# Mutating a nanobody against a DUF192 domain-containing protein

Our target is a DUF192 domain-containing protein from Bacillota: MKVVEIYQNNKKVYNGPIYLANNFYSRLMGLMGKDKIGDEEGIFFRNVNRIHTFFMKFDIDVVYLNKEYVVLDVETIQPNKIGKFVKGAKHVLELNANKGAKLTKQKIDIV

Our starting binder is this nanobody, numbered sequentially along its chain: QVQLQESGGGLVQAGGSLRLSCAASGRTDGITFEGWYRQAPGKEREFVATIMWNGKTDYADSVKGRFTISRDNAKNTVYLQMNSLKPEDTAVYYCAALDYYDDEDDEDIFKLYPYWGQGTQVTVSS

A model of the two together, with the target as the first chain:
């Protein structure tokens, strides 16, 4: 799986790795079955507007992004939940719990 | 659209059994996960069990060993067999289905649509 970097205000936000989910199976499976992820590890879902946490084993932060990569909202979600609907969401970034707080509701750049 | 219709709820004595059914109709070929949630008075809706399209299952710890989720693909129906019922199992039980599809108007977006049934009351008396 490809790795990307996340920038906001020209500063790299996470040490990573941040994986890119860009096909059907990677989008469906996400982080299912993992016991945990690294502190600043995450997964970026291109062209996904909503998520689930079925078969997850840990809490995550979900960052909702519009088509211009502006942060619309962030939620912390437990396993076995369906993520909320966020109007205008076109992409999602999943992070370790509480790591979404590093982002403000402004554009991010994904490199 | 997917429609979900629950049945099988009712009143039962502690230690008894009930079988809940959730029949799915409409455009069901995109359903990837199905499951059961429950909500007791004054509490938040909580996860009970889920079944994946490939048959893999998962359960809340509070029901593991007592409840079994299964699916009849020919009938588009998911079942929750509830054995050894306890008063704390009293709740409205909701069927849920998750559908993934490609929106024709935004063909690059994979959309997740959750569908919920209207709920069926399960009451376990001591």
């Amino acid at each position: 799986m490809k790795v990307v970097e996340i920038y906001q205000n020209n500063k790299k936000v996470y040490n990573g790795p941040i994986y890119l989910a860009n096909n059907f199976y990677s989008r469906l499976m996400g982080l299912m079955g993992k016991d945990k992820i690294g502190d600043e590890e995450g997964i970026f879902f291109r062209n996904v507007n909503r998520i689930h946490t079925f078969f997850m084993k840990f809490d995550i932060d979900v960052v909702y992004l519009n088509k211009e990569y502006v942060v619309l909202d962030v939620e912390t979600i437990q396993p076995n939940k369906i993520g909320k609907f966020v109007k205008g969401a076109k992409h999602v970034l999943e992070l370790n719990a509480n790591k979404g707080a590093k982002l403000t509701k402004q554009k991010i750049d994904i490199v | 659209q997917v429609q979900l219709q629950e049945s099988g709820g009712g009143l039962v004595q502690a230690g008894g059994s009930l079988r809940l059914s959730c029949a799915a109709s409409g455009r069901t070929d995109g359903i990837t996960f199905e499951g059961w949630y429950r909500q007791a008075p004054g509490k938040e809706r909580e996860f009970v069990a889920t079944i994946m399209w490939n048959g893999k299952t998962d359960y809340a710890d509070s029901v593991k060993g007592r409840f079994t989720i299964s699916r009849d693909n020919a009938k588009n129906t998911v079942y929750l067999q509830m054995n050894s019922l306890k008063p704390e199992d009293t709740a409205v039980y909701y069927c849920a289905a998750l559908d993934y599809y490609d929106d024709e108007d935004d063909e690059d977006i994979f959309k997740l649509y959750p569908y919920w049934g209207q709920g069926t009351q399960v009451t376990v008396s001591s």

Every structure and binding outcome here is a computational estimate, and none has been measured.

## L98E and I109Y

Let's begin in the binder's CDR3 loop, with L98E and I109Y. Leu98 rests against the target's His52, Phe54 and Ile82, and Ile109 against its Asn47 and Lys90.

Predicted affinity decreases sharply, and no reliable bound arrangement emerges. A charge in leucine's largely nonpolar surroundings is a plausible cause, though we can't separate the two mutations. We keep the starting design.

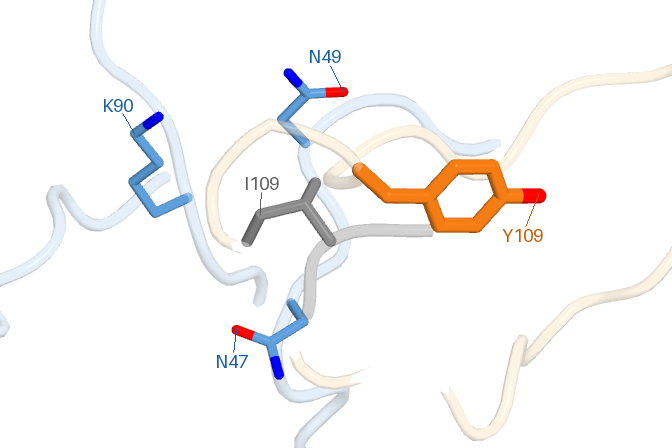
I109Y beside target Asn47, Asn49 and Lys90, with the old side chain gray, the new one orange and target residues blue. In every panel, a dashed line is a polar contact in that particular model; a bond that most other predictions lack is treated as absent in the text.

## M52S and P114V

M52S shortens a CDR2 methionine that touches target Met29, Met32 and Phe55. P114V replaces a CDR3 proline lying against target Arg50 and Ile82.

By the score, this candidate is about level with the start, and we leave it. Ser52 retains only target Phe55 and Val114 only target Ile82, which binder Trp116 now also reaches. The methionine's longer reach seems dispensable.

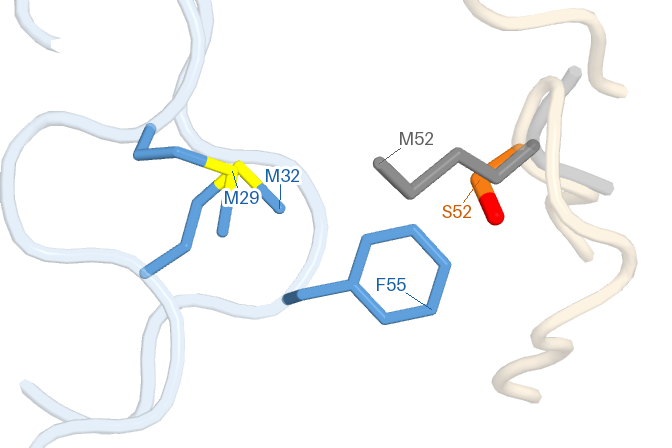
M52S with target Met29, Met32 and Phe55.

## F33S and P114W

Now take F33S with P114W. Phe33, in CDR1, nestles among target Leu28, Met32, His52, Phe54 and Phe55, while Pro114 meets target Arg50 and Ile82.

The calculation strongly disfavors this pair relative to the start and cannot place the binder with confidence. Serine probably leaves a hydrophobic hollow unfilled, and tryptophan may also crowd its neighbors.

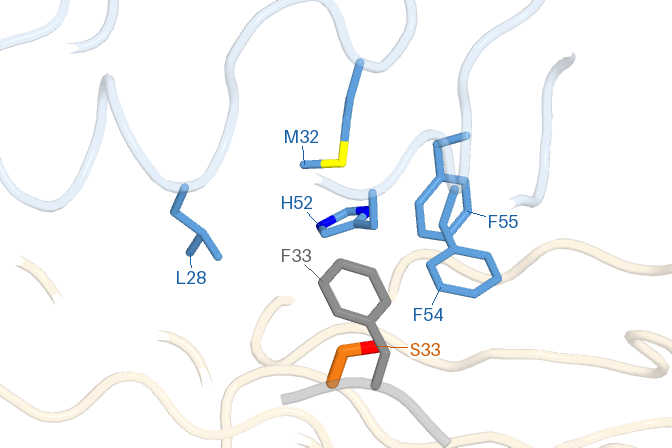
F33S among target Leu28, Met32, His52, Phe54 and Phe55.

## D58K and D108A

D58K reverses a CDR2 charge that lies against target Phe55. D108A removes a CDR3 charge that only grazes target Asn47.

Compared with the start, the modelled interaction gets much weaker. There is no dependable complex to inspect, but both mutations make the binder more positive, which may suit this target's arginines and lysines poorly.

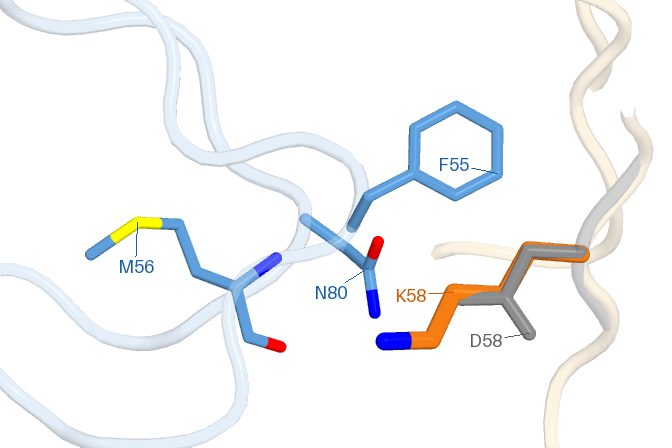
D58K laid onto the earlier design's pose, with target Phe55, Met56 and Asn80.

## D58N and L98F

D58N neutralizes that same aspartate beside target Phe55, and L98F enlarges the leucine touching target His52, Phe54 and Ile82.

This candidate is inferior to the start by the score. Asn58 adds a hydrogen bond to target Asn80, but Phe98 loses target His52, and the binder's Tyr37, Phe47 and Thr50 all come away from target Phe54. Perhaps the bulkier ring disturbs the fit around that residue.

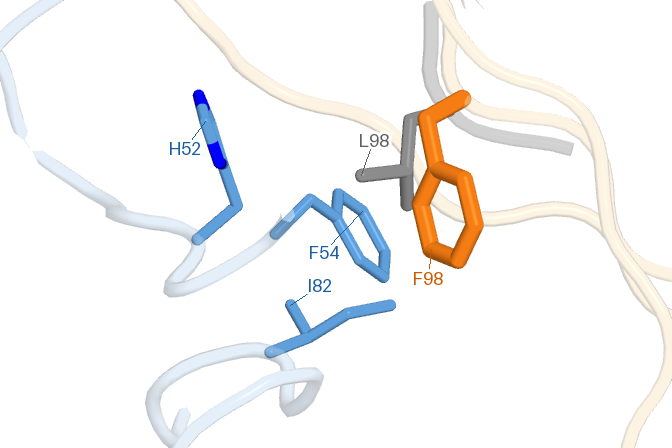
L98F with target His52, Phe54 and Ile82.

## F33Y and D108N

F33Y adds a hydroxyl to the ring among target Leu28, Met32, His52, Phe54 and Phe55. D108N neutralizes the aspartate near target Asn47.

Predicted affinity hardly moves, so we stay with the start. Tyr33 preserves the ring's contacts and adds a hydrogen bond to target His52, while Asn108 remains peripheral. The new bond may only repay the cost of taking the hydroxyl out of water.

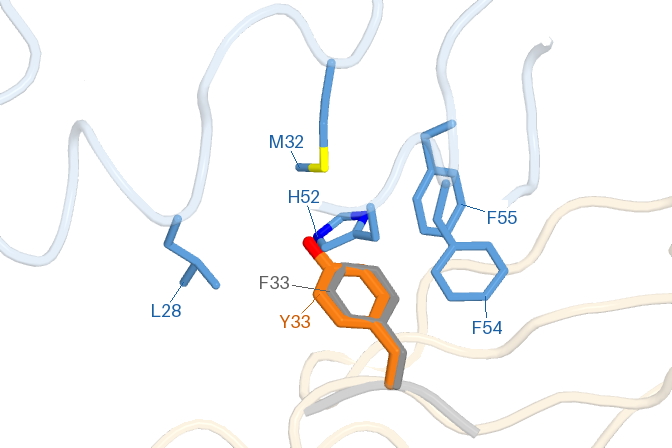
F33Y among target Leu28, Met32, His52, Phe54 and Phe55.

## M52E and D58W

M52E and D58W both fall in CDR2. The original residues each touch target Phe55, and the methionine also reaches target Met29 and Met32.

Together they are expected to reduce affinity relative to the start. Glu52 finds no lasting partner, and Trp58 merely brushes target Lys57. Neither now covers target Phe55, which may account for the loss.

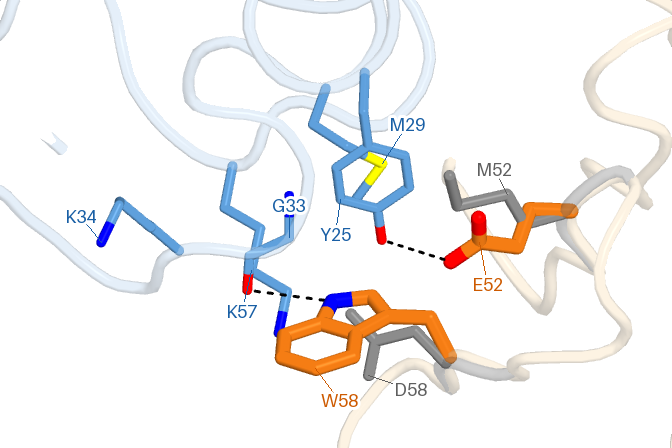
D58W and M52E, with the old binder laid onto the new pose, near target Tyr25, Met29, Gly33, Lys34 and Lys57.

## F33L and F110L

What about exchanging two rings for leucines, with F33L and F110L? Phe33 sits in the patch around target Phe54. Phe110, in CDR3, leans on target Phe24 and Arg27 and makes a backbone-to-backbone hydrogen bond with target Asn47.

The calculation finds little difference, and the start remains the best design so far. Leu110 preserves its position's contacts. Leu33 holds target His52, Phe54 and Phe55 but gives up Leu28 and Met32. Apparently neither position strictly needs an aromatic ring.

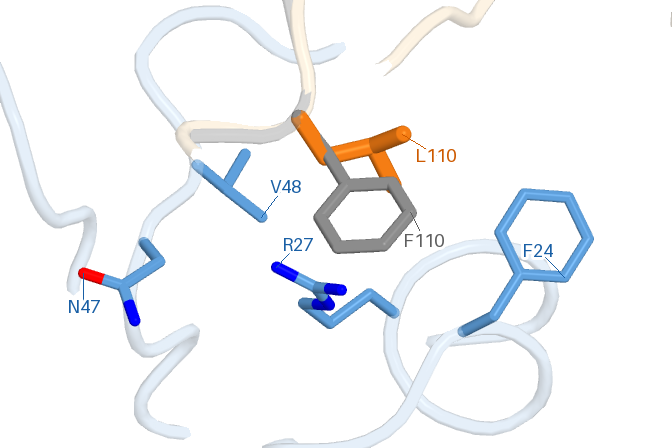
F110L with target Phe24, Arg27, Asn47 and Val48.

## I109F and P114D

I109F puts a ring where isoleucine meets target Asn47 and Lys90. P114D puts an acid where proline meets target Arg50 and Ile82.

The modelled interaction gets stronger, and we carry both mutations forward. Phe109 extends its contacts to target Val48 and Asn49, while Asp114 forms a salt bridge with target Arg50 and keeps Ile82. Nearby, binder Asp108 gains a salt bridge to target Arg27, and binder Leu112 a backbone hydrogen bond to target Asn49. Charge pairing and broader packing could both contribute.

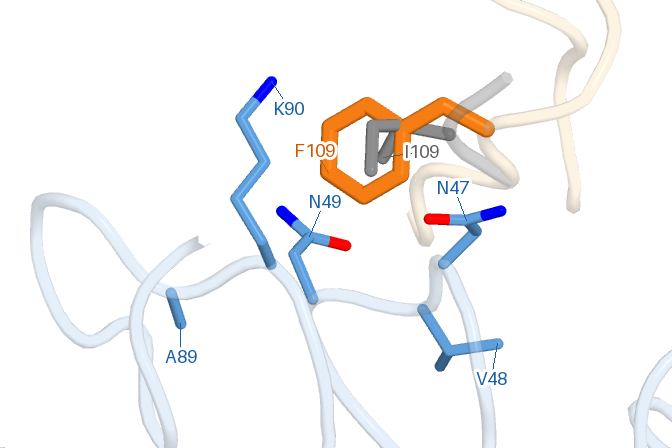
I109F with target Asn47, Val48, Asn49, Ala89 and Lys90.

## D108K and F109H

From this new design, D108K reverses the charge paired with target Arg27. F109H alters the ring lying across target Asn47, Val48, Asn49 and Lys90.

Predicted affinity decreases, and we keep neither. His109 hydrogen-bonds to the backbone of target Lys90 but loses Val48 and Asn49, and Lys108 has no stable contact. Repulsion between that lysine and target Arg27 is a reasonable suspect.

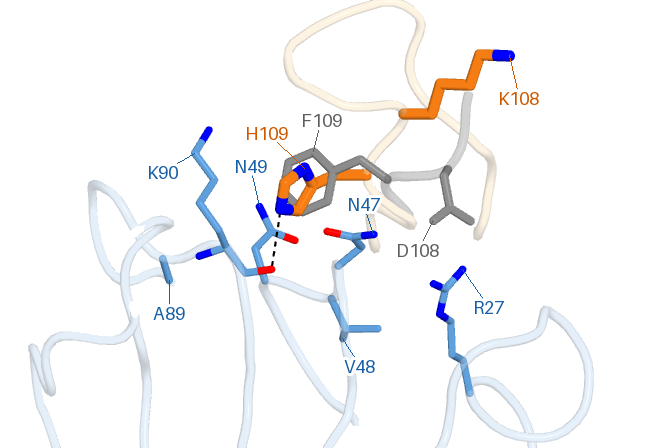
F109H and D108K with target Arg27, Asn47, Val48, Asn49 and Lys90.

## K56R and L112K

K56R exchanges one basic CDR2 residue for another beside target Phe55. L112K changes a CDR3 leucine that lies against target Arg50 and Ile51 and bonds through its backbone to target Asn49.

This candidate is far inferior by the score to the best design so far, with no trustworthy binding geometry. The likelier cause is Lys112, which trades hydrophobic packing for a positive charge beside an arginine, although K56R may contribute.

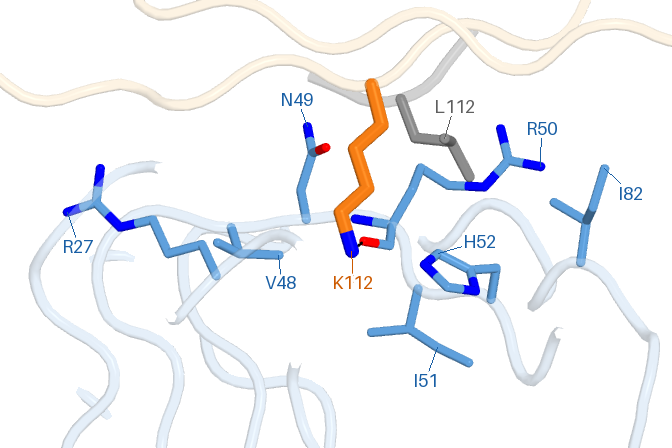
L112K with surrounding target residues, including Asn49, Arg50, Ile51 and His52.

## D108S and F110W

D108S removes the acid paired with target Arg27, and F110W enlarges the ring against target Phe24 and Arg27.

Expected affinity is essentially unchanged, so the best design so far stands. The salt bridge goes, but Trp110 reaches target Leu28 and bonds to the backbone of target Asn49. Binder Leu112 also adds a backbone bond to target Arg50. Gains and losses may simply cancel.

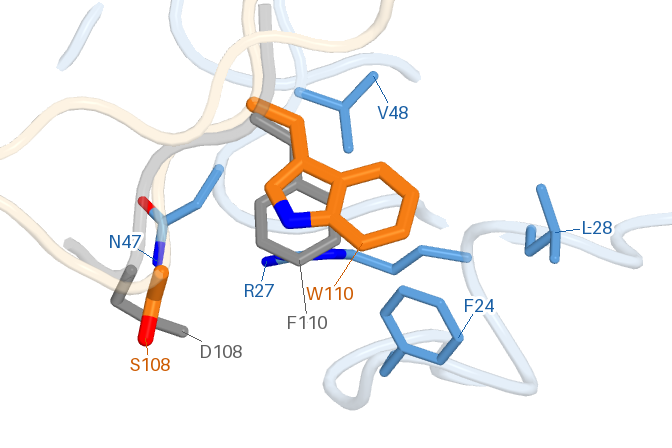
F110W and D108S with target Phe24, Arg27, Leu28, Asn47 and Val48.

## W53F and F109T

W53F trims a CDR2 tryptophan that skims target Leu28. F109T removes the ring spanning target Asn47, Val48, Asn49 and Lys90.

The calculation rates this about equal to the best design so far, and we don't adopt it. Phe53 settles against target Leu28, and Thr109 hydrogen-bonds to target Lys90. Binder Asp108 loses its salt bridge, and binder Leu112 its bond to target Asn49. Either the new contacts compensate, or the lost ones matter less than we might think.

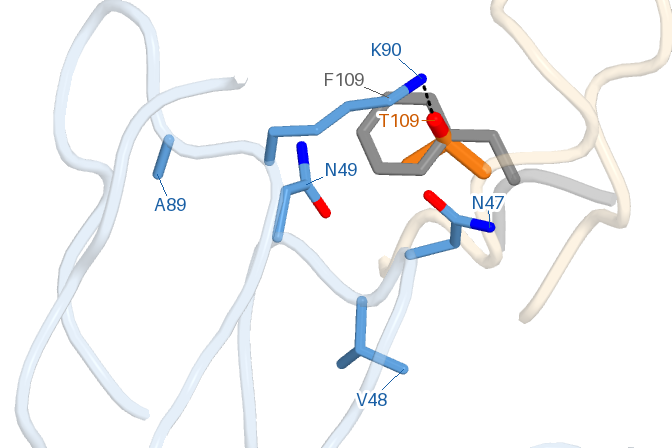
F109T with target Asn47, Val48, Asn49, Ala89 and Lys90.

## F110D and D114Q

Here we effectively move a charge. F110D replaces the ring on target Phe24 and Arg27, while D114Q neutralizes the partner of target Arg50.

Against the best design so far, predicted affinity decreases steeply. Asp110 does form a salt bridge with target Arg27, but those from binder positions 108 and 114 disappear, and binder Phe47 leaves target Phe54. The new ion pair probably cannot make up for these losses and the missing hydrophobic bulk.

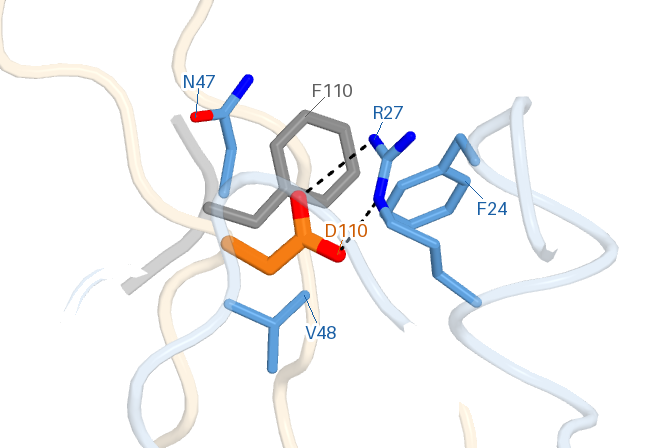
F110D with target Phe24, Arg27, Asn47 and Val48.

## T57A and F110Y

T57A shrinks a CDR2 residue at the fringe of target Phe55. F110Y adds a hydroxyl to the ring on target Phe24 and Arg27.

This pair is expected to enhance affinity, and it joins the best design so far. Tyr110 retains the old contacts and adds a backbone bond with target Asn49, while binder Leu112 gains one to target Arg50. Ala57 stays marginal. Better backbone pairing may help: we saw those bonds with Trp110, but this time Asp108 is still present. Neither mutation can claim the gain alone.

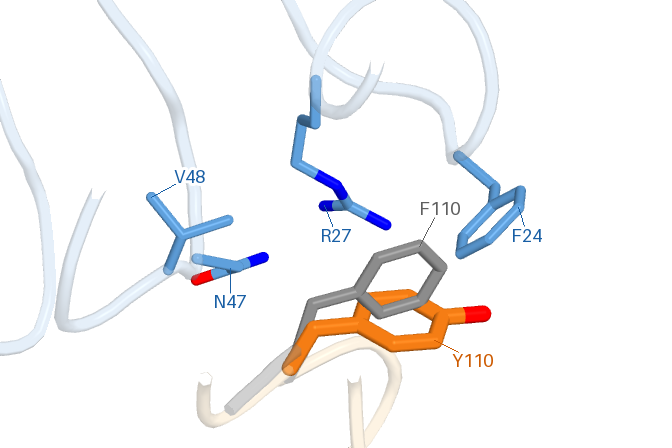
F110Y with target Phe24, Arg27, Asn47 and Val48.

## E34N and D102E

Now consider E34N in CDR1 and D102E in CDR3. Neither original residue makes sustained contact with the target.

The calculation favors this candidate over the best design so far, so we keep both mutations. The new residues make no lasting contact either, although binder Tyr100 now reaches target Phe24. A shift in loop shape is possible, but the contacts don't really explain the result.

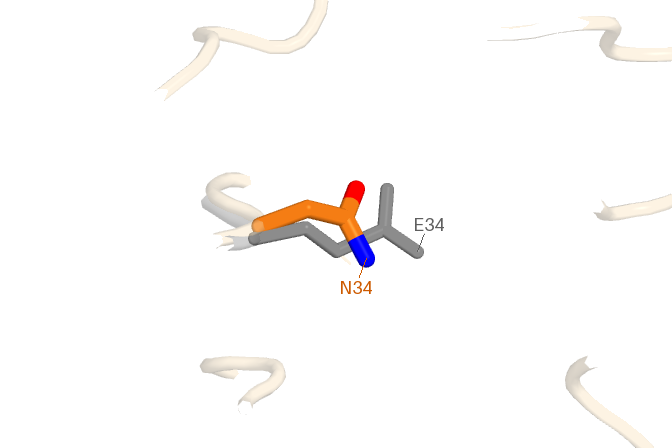
E34N, with no target residue close enough to be drawn.

## F33W and L98N

F33W enlarges the ring among target Leu28, Met32, His52, Phe54 and Phe55. L98N makes the residue against target His52, Phe54 and Ile82 polar.

The modelled interaction gets weaker, and we set this candidate aside. Trp33 loses target Met32 and Phe55, Asn98 loses target His52, and binder Tyr37 and Phe47 part from target Phe54. Binder Ile31 picks up target Phe24 and Leu28, apparently too little to offset the disturbed packing.

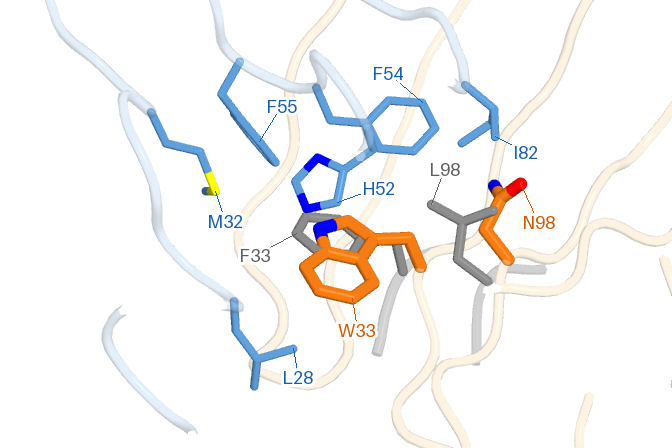
F33W and L98N with target Leu28, Met32, His52, Phe54, Phe55 and Ile82.

## F33Y and L112D

F33Y returns to the patch around target Phe54, this time with L112D. Leu112 touches target Arg50 and Ile51, and its backbone bonds to target Asn49 and Arg50.

This candidate is heavily disfavored by the calculation against the best design so far, and no convincing complex forms. Since F33Y was tolerated earlier, suspicion falls on Asp112. Even beside an arginine, this position seems to need a nonpolar side chain.

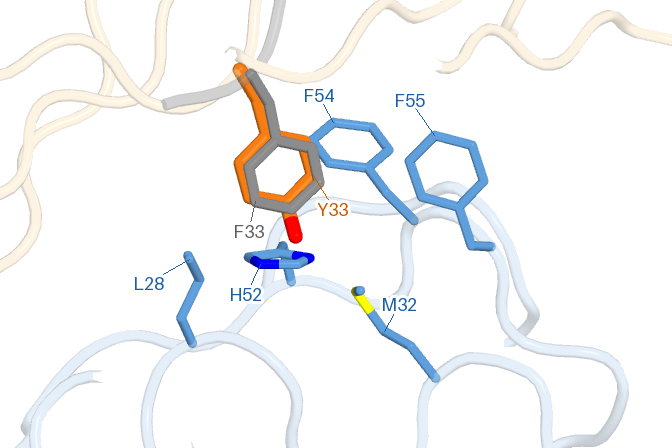
F33Y with target Leu28, Met32, His52, Phe54 and Phe55.

## E34N, T57A, D102E, I109F, F110Y and P114D together

These mutations make up our best design overall. It is far superior to the start by the score, and its interface is confidently predicted.

Here is its sequence: QVQLQESGGGLVQAGGSLRLSCAASGRTDGITFNGWYRQAPGKEREFVATIMWNGKADYADSVKGRFTISRDNAKNTVYLQMNSLKPEDTAVYYCAALDYYEDEDDEDFYKLYDYWGQGTQVTVSS

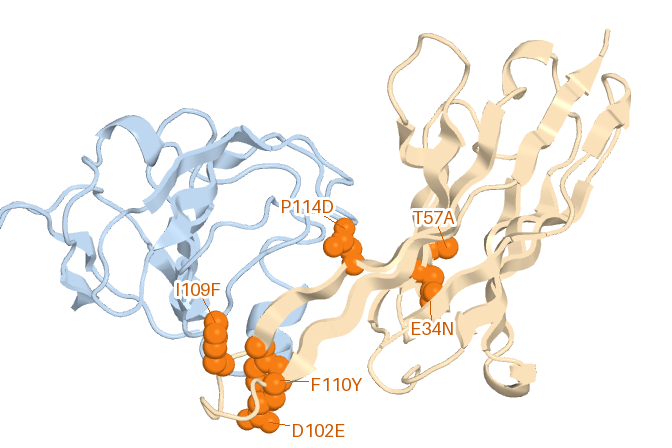
The whole final complex, with the target pale blue, the binder pale orange and side chains that differ from the start as orange spheres.

So what does this target want from a binder? First, the predictions favor snug hydrophobic packing around its His52, Phe54 and Phe55, supplied by binder Phe33 and Leu98 with Tyr37, Phe47 and Thr50. Position 33 appears to tolerate leucine or tyrosine, whereas candidates with serine or tryptophan fall behind. So does every candidate that replaces binder Leu98 or Asp58.

Second, they favor a CDR3 whose backbone bonds to target Asn47, Asn49 and Arg50. On the binder, that goes with a sizable hydrophobic or aromatic residue at 110, tyrosine in our best design, and with leucine at 112. Position 109 seems more permissive.

Third, they favor acids facing the target's basic residues: binder Asp114 with Arg50, Asp106 with Lys90 and, less critically, Asp108 with Arg27.

They argue against a charge at binder positions 98 or 112, an acid at 110, and lysine at 58 or 108. Bear in mind that the mutations all come in pairs, so each preference for a single position remains an inference.